# Fitting a nanobody to a stress-response A/B barrel protein

An arginine stands on a helix of the target, a stress-response A/B barrel domain-containing protein, offering a binder both a charged tip and a long stem to lie against. Around it the site mixes valines, a leucine and acidic side chains, with a tryptophan and another arginine supplied by strands.

Target sequence: MIRHVVAWKLAAEDDEGKVAAAASIQAALAPLPAIIPEIKSFSIGPNVAYADQNWDICLVADYDDLDGLETYQVHPEHLKAVDVVRPLVSARASVDFEL

Starting nanobody sequence: QVQLQESGGGLVQPGSSLRLSCAASGFTFDDYYMHWVRQAPGKGPEWVSIISKSEKVANYATSVKGRFSISRDNPSKTLYLQMNSLRPEDSAVYYCARPVDPFYSGIRFFDEQAYRGQGTQVTVSS

Residues are numbered consecutively along each chain, without an antibody numbering scheme. The nanobody's CDR3 loop meets the helical arginine, R86, and its neighbours, while CDR1, CDR2 and the framework cover the target from E70 to L79. All structures and binding outcomes here are computed predictions, not experimental measurements.

Each mutant carries swaps in the nanobody and is compared with the baseline, the best design so far.

## 1. Positions 104 and 105

The swaps are Y to R at position 104 and S to R at position 105. Y104 lies against target V82, R86 and R92, and S105 hydrogen-bonds to the backbone of target Q73. The mutant ranks far lower and cannot be placed reliably. Positive charges introduced near target arginines may be repelled.

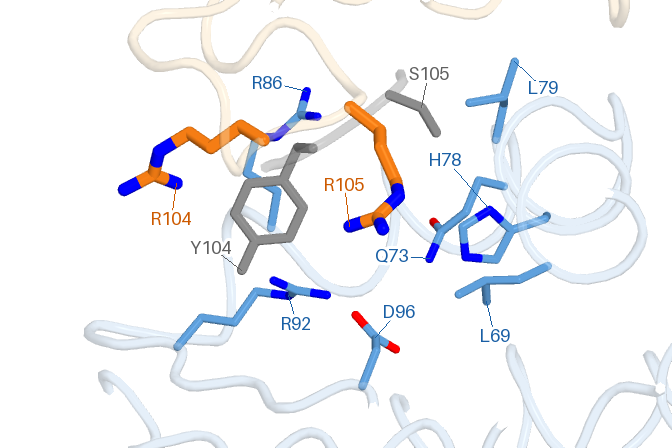
Y to R at position 104 and S to R at position 105, with old side chains gray, new ones orange, and target residues including Q73, R86 and R92 blue. The close-ups each come from a single predicted structure, whose polar contacts are dashed; the discussion ignores those that don't recur across predictions.

## 2. Positions 54 and 108

S to D at position 54 accompanies R to E at position 108. S54 hydrogen-bonds to target E70, while R108 rests on target D83 and bonds to it through its own backbone. The pair is predicted to be damaging. D54 holds no steady contact, although E108 forms a salt bridge with target R86. Putting acids near acidic target residues probably costs more than the bridge returns.

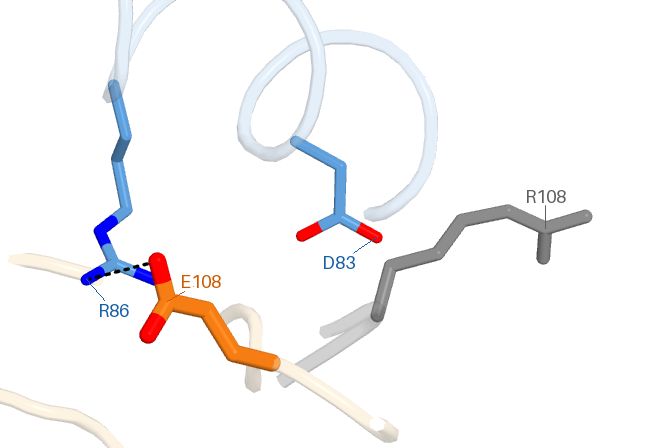
R to E at position 108, with target D83 and R86.

## 3. Positions 104 and 108

Here Y to K at position 104 replaces the ring against target V82, R86 and R92, and R to Y at position 108 changes a partner of target D83. The result ranks far lower, with an uncertain pose. Lysine plausibly suits the arginine-lined patch poorly, being positive and lacking a flat face.

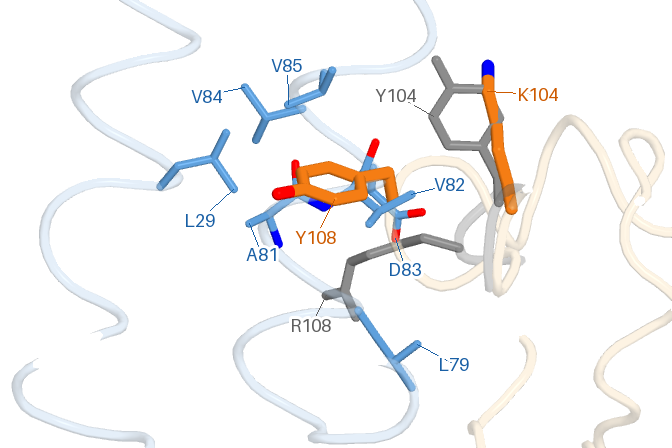
Y to K at position 104 and R to Y at position 108, overlaid on the earlier pose, with target residues including V82, D83 and V85.

## 4. Positions 104 and 108

The same contacts are at stake with Y to L at position 104 and R to Y at position 108. This mutant ranks lower, and no dependable pose emerges. The penalty is milder than with lysine, suggesting that a neutral side chain sits more easily beside the target's arginines.

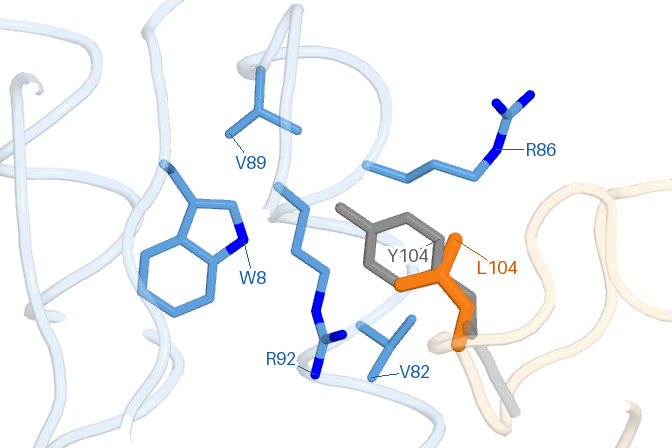
Y to L at position 104, with target W8, V82, R86, V89 and R92.

## 5. Positions 59 and 105

N to L at position 59 alters a CDR2 residue touching target V74 and P76, and S to Q at position 105 alters the partner of the target's Q73 backbone. Together they are predicted to be severely damaging. The pose is unresolved, but either position may lack room for its new side chain.

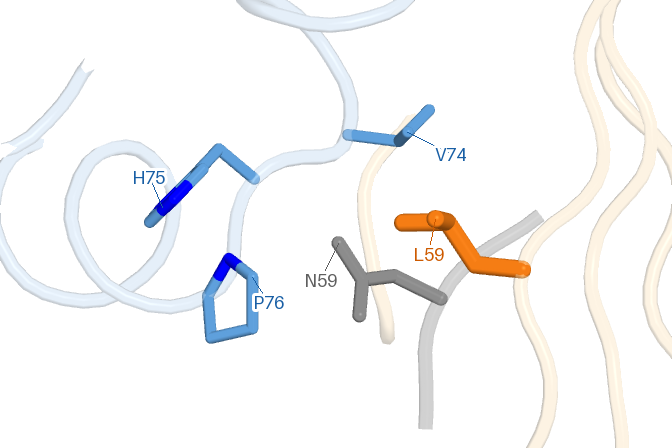
N to L at position 59, with target V74, H75 and P76.

## 6. Positions 52 and 104

This mutant combines S to T at position 52, which grazes target E70 and V74, with Y to L at position 104, against target V82, R86 and R92. It ranks far lower and has no trustworthy pose. Losing the ring is one likely cause, and threonine's extra methyl may crowd the target helix.

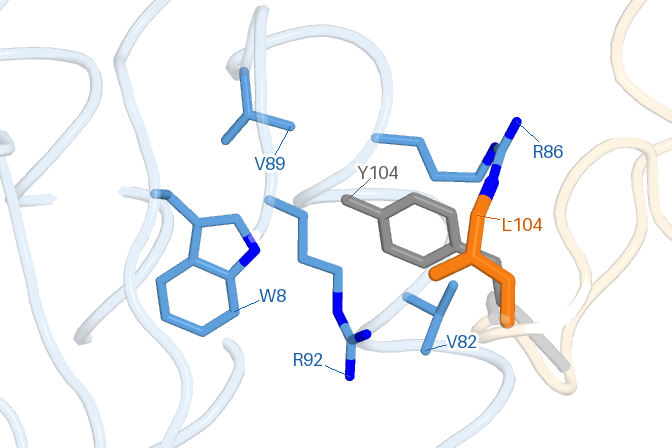
Y to L at position 104, with target W8, V82, R86, V89 and R92.

## 7. Positions 105 and 106

S to F at position 105 comes with G to E at position 106. The serine bonds to target Q73, and the glycine brushes target L79, V82 and D83. Heavy damage is predicted, with no clear placement. Bulk may distort this stretch of loop, and glutamate could repel D83.

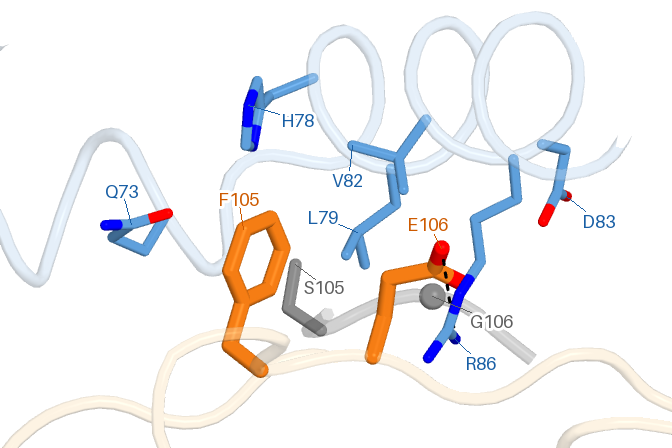
S to F at position 105 and G to E at position 106, with target residues including Q73, L79 and D83.

## 8. Positions 101 and 105

D to Q at position 101 changes a residue in light contact with target R86, while S to F at position 105 again replaces the partner of target Q73. The mutant ranks far lower, its pose undetermined. Every enlargement of S105 has accompanied a large drop, hinting at tight space, though none is tested alone.

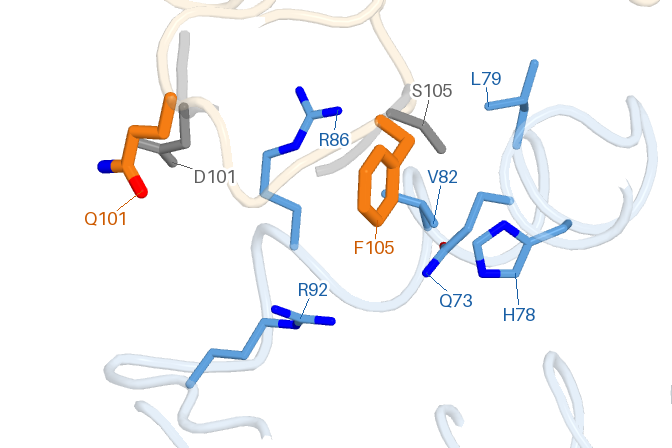
D to Q at position 101 and S to F at position 105, with target residues including Q73 and R86.

## 9. Positions 111 and 113

Further along CDR3 come D to G at position 111 and Q to Y at position 113. D111 has no lasting target contact, and Q113 only skims target R86. The pair is predicted to be advantageous and enters the baseline. Neither new residue touches the target steadily. Elsewhere, nanobody H35 gains contact with target L79, and nanobody V57 leaves target E70. These shifts do not clearly explain the gain, which may reflect altered loop shape.

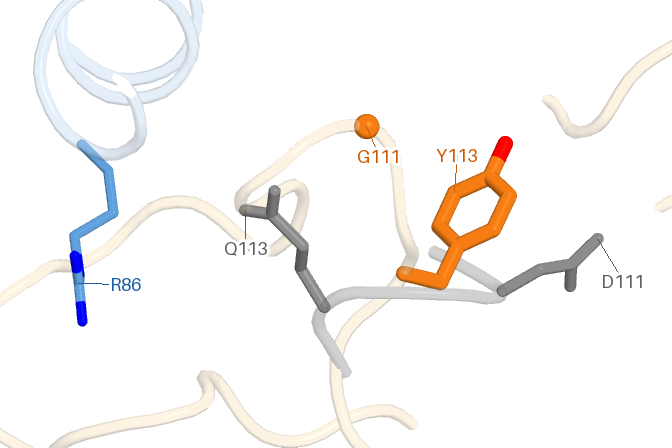
D to G at position 111 and Q to Y at position 113, with target R86.

## 10. Positions 104 and 108

The swaps are Y to W at position 104 and R to S at position 108. In the new baseline, Y104 hydrogen-bonds to target W8 besides its earlier packing, and R108 still holds target D83. This combination ranks lower. W104 reaches target V85 and V89 as well but gives up the W8 bond, while S108 scarcely meets D83. The lost interactions may outweigh the wider packing.

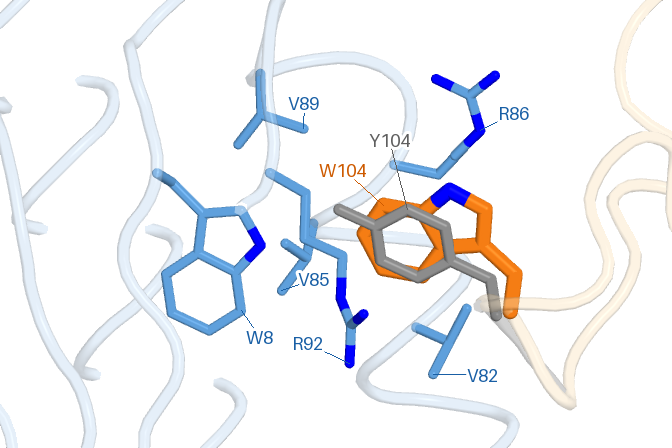
Y to W at position 104, with target residues including W8, V85 and V89.

## 11. Positions 59 and 104

N to L at position 59, beside target V74 and P76, joins Y to W at position 104, which contacts target W8, V82, R86 and R92. The mutant is predicted to be strongly damaging and finds no reliable pose. Suspicion falls on L59, shared with mutant 5, though neither case isolates it.

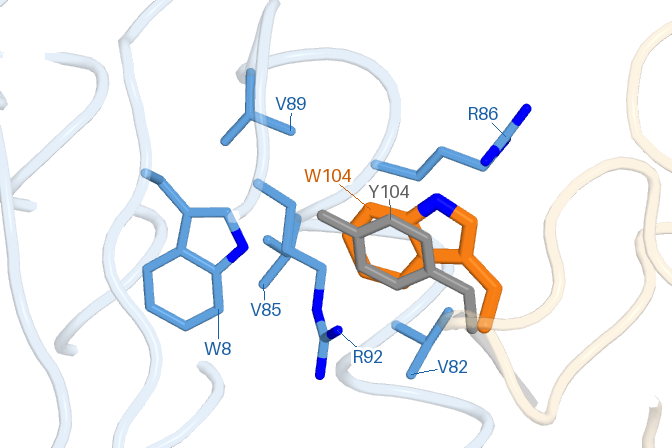
Y to W at position 104, with target residues including W8, V82 and R86.

## 12. Positions 104 and 110

Y to L at position 104 replaces the ring bonded to target W8, and F to Y at position 110 adds a hydroxyl to a ring resting on target P87. The result ranks far lower. L104 keeps only target R86 and R92, and Y110 has no steady contact. Nanobody K56 gains a salt bridge to target D67, but nanobody D101, F103 and R108 each lose an interaction. CDR3 appears to loosen broadly.

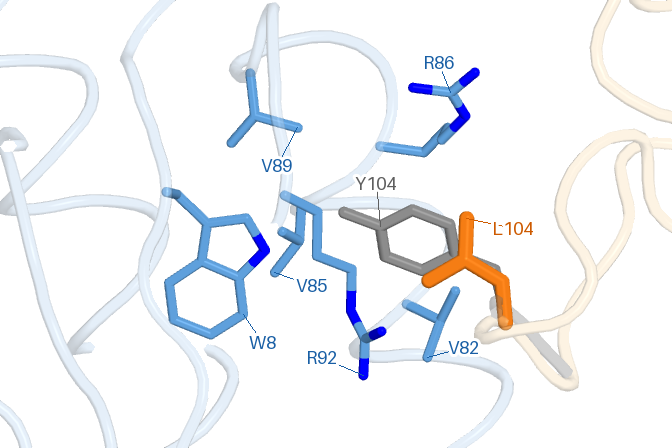
Y to L at position 104, with target residues including V82, R86 and R92.

## 13. Positions 52 and 108

S to A at position 52 is paired with R to Y at position 108. S52 now sits against target E70, and R108 against target D83. The swaps are predicted to be tolerated, ranking about level, and the baseline stays. A52 preserves the E70 contact, whereas Y108 only grazes D83. Arginine thus seems replaceable in this setting, unless alanine offsets its loss.

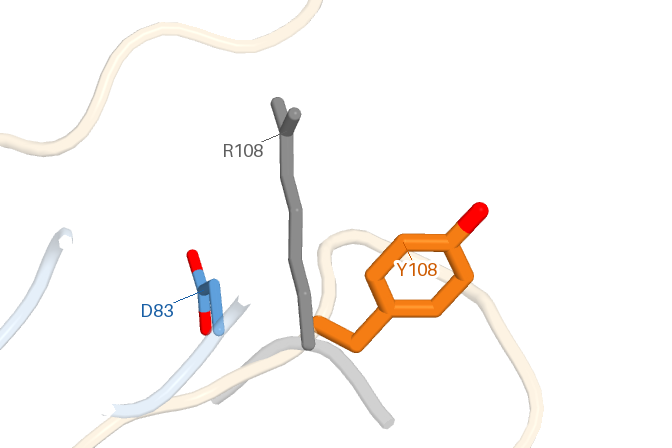
R to Y at position 108, with target D83.

## 14. Positions 33 and 109

Y to N at position 33 replaces a CDR1 ring lying on target Q73 and V74, and F to G at position 109 replaces one on target R86. The mutant ranks higher and becomes the baseline. N33 just brushes V74, and G109 makes no steady contact. However, nanobody K56 gains a salt bridge to target D67, and nanobody N59 and R108 bond to the backbones of target V74 and D83, respectively. Less bulk may let the nanobody settle into these polar contacts, even as its S105 loses the bond to Q73.

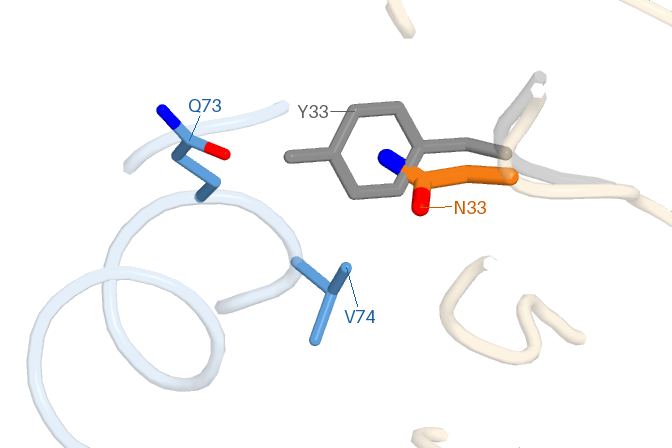
Y to N at position 33, with target Q73 and V74.

## 15. Positions 56 and 109

K to A at position 56 changes the partner of target D67, and G to V at position 109 changes a residue without steady contact. The pair is predicted to be damaging. A56 merely skims target E70, and V109 stays unengaged. Loss of the salt bridge is the simplest explanation.

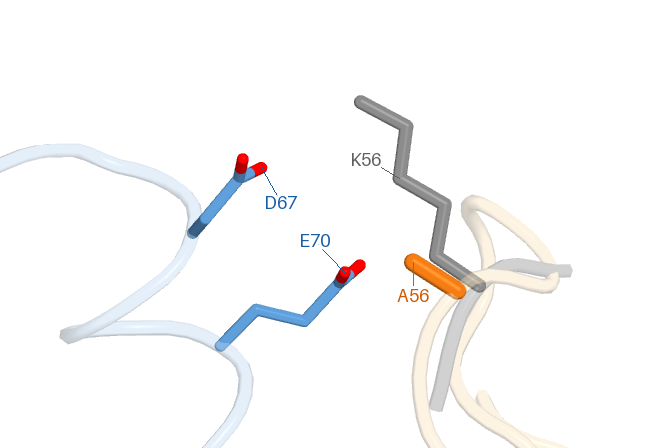
K to A at position 56, with target D67 and E70.

## 16. Positions 55 and 108

E to G at position 55, which has no stable target contact, accompanies R to S at position 108, which packs against and hydrogen-bonds to target D83. This mutant ranks lower. G55 remains unengaged, S108 hardly reaches D83, and nanobody I107 loses its backbone bond to that aspartate. As in mutant 10, serine may be too small to steady the loop there.

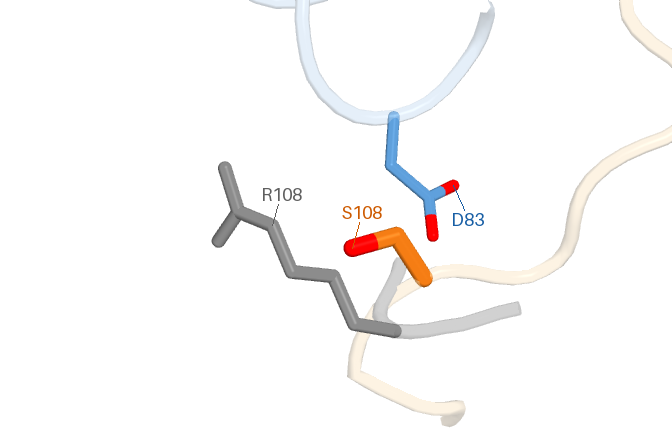
R to S at position 108, with target D83.

## 17. Positions 104 and 109

Y to W at position 104 is combined with G to L at position 109. Y104 bonds to target W8 and lies against target V82, R86 and R92, while G109 has no steady partner. The swaps are predicted to be advantageous and are kept. W104 trades the W8 bond for added packing on target V85 and V89, and L109 makes no lasting contact. The larger ring probably covers the valine patch more fully, this time with nanobody N59 and R108 intact, although leucine may contribute indirectly.

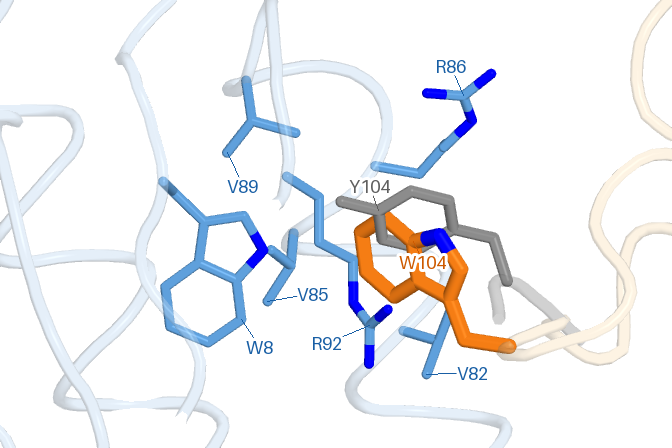
Y to W at position 104, with target W8, V82, V85, R86, V89 and R92.

## The resulting design

Mutant 17 is the best overall, ranking far higher than the start, with a confidently predicted interface. It differs from the starting nanobody in carrying N33, W104, L109, G111 and Y113.

Final sequence: QVQLQESGGGLVQPGSSLRLSCAASGFTFDDYNMHWVRQAPGKGPEWVSIISKSEKVANYATSVKGRFSISRDNPSKTLYLQMNSLRPEDSAVYYCARPVDPFWSGIRLFGEYAYRGQGTQVTVSS

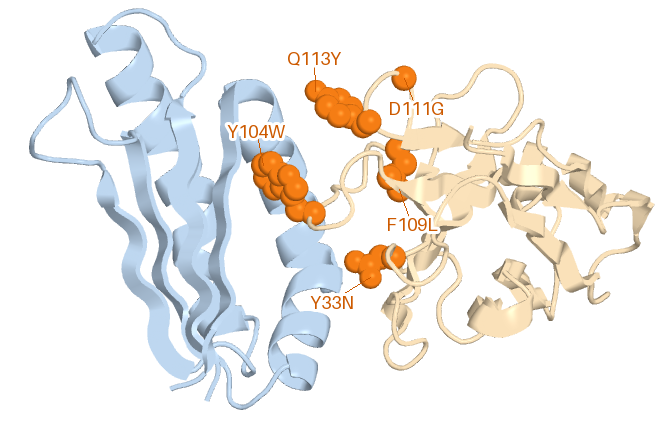
The whole final complex, with the target pale blue, the nanobody pale orange, and side chains that differ from the start as orange spheres.

## What this target wants

The predictions favor a large aromatic residue at nanobody position 104, spread across target V82, V85, R86, V89 and R92. Nearby, the backbones of nanobody I107 and R108 bond to target D83. A sizeable side chain seems preferred at 108, with arginine retained and tyrosine tolerated in one pairing.

Along CDR2, the favored pattern is small residues at 52 and 54 facing target E70, lysine at 56 for target D67, and asparagine at 59 for the backbone of target V74. Hydrophobic W47, I50 and V57 of the nanobody cover target V74 and L79.

Because the swaps come in pairs, individual preferences remain inferences. With that limit, the predictions favor a nanobody that avoids positive charge or leucine at 104, bulk at 105 and 106, acids at 54, 106 and 108, serine at 108, and leucine at 59.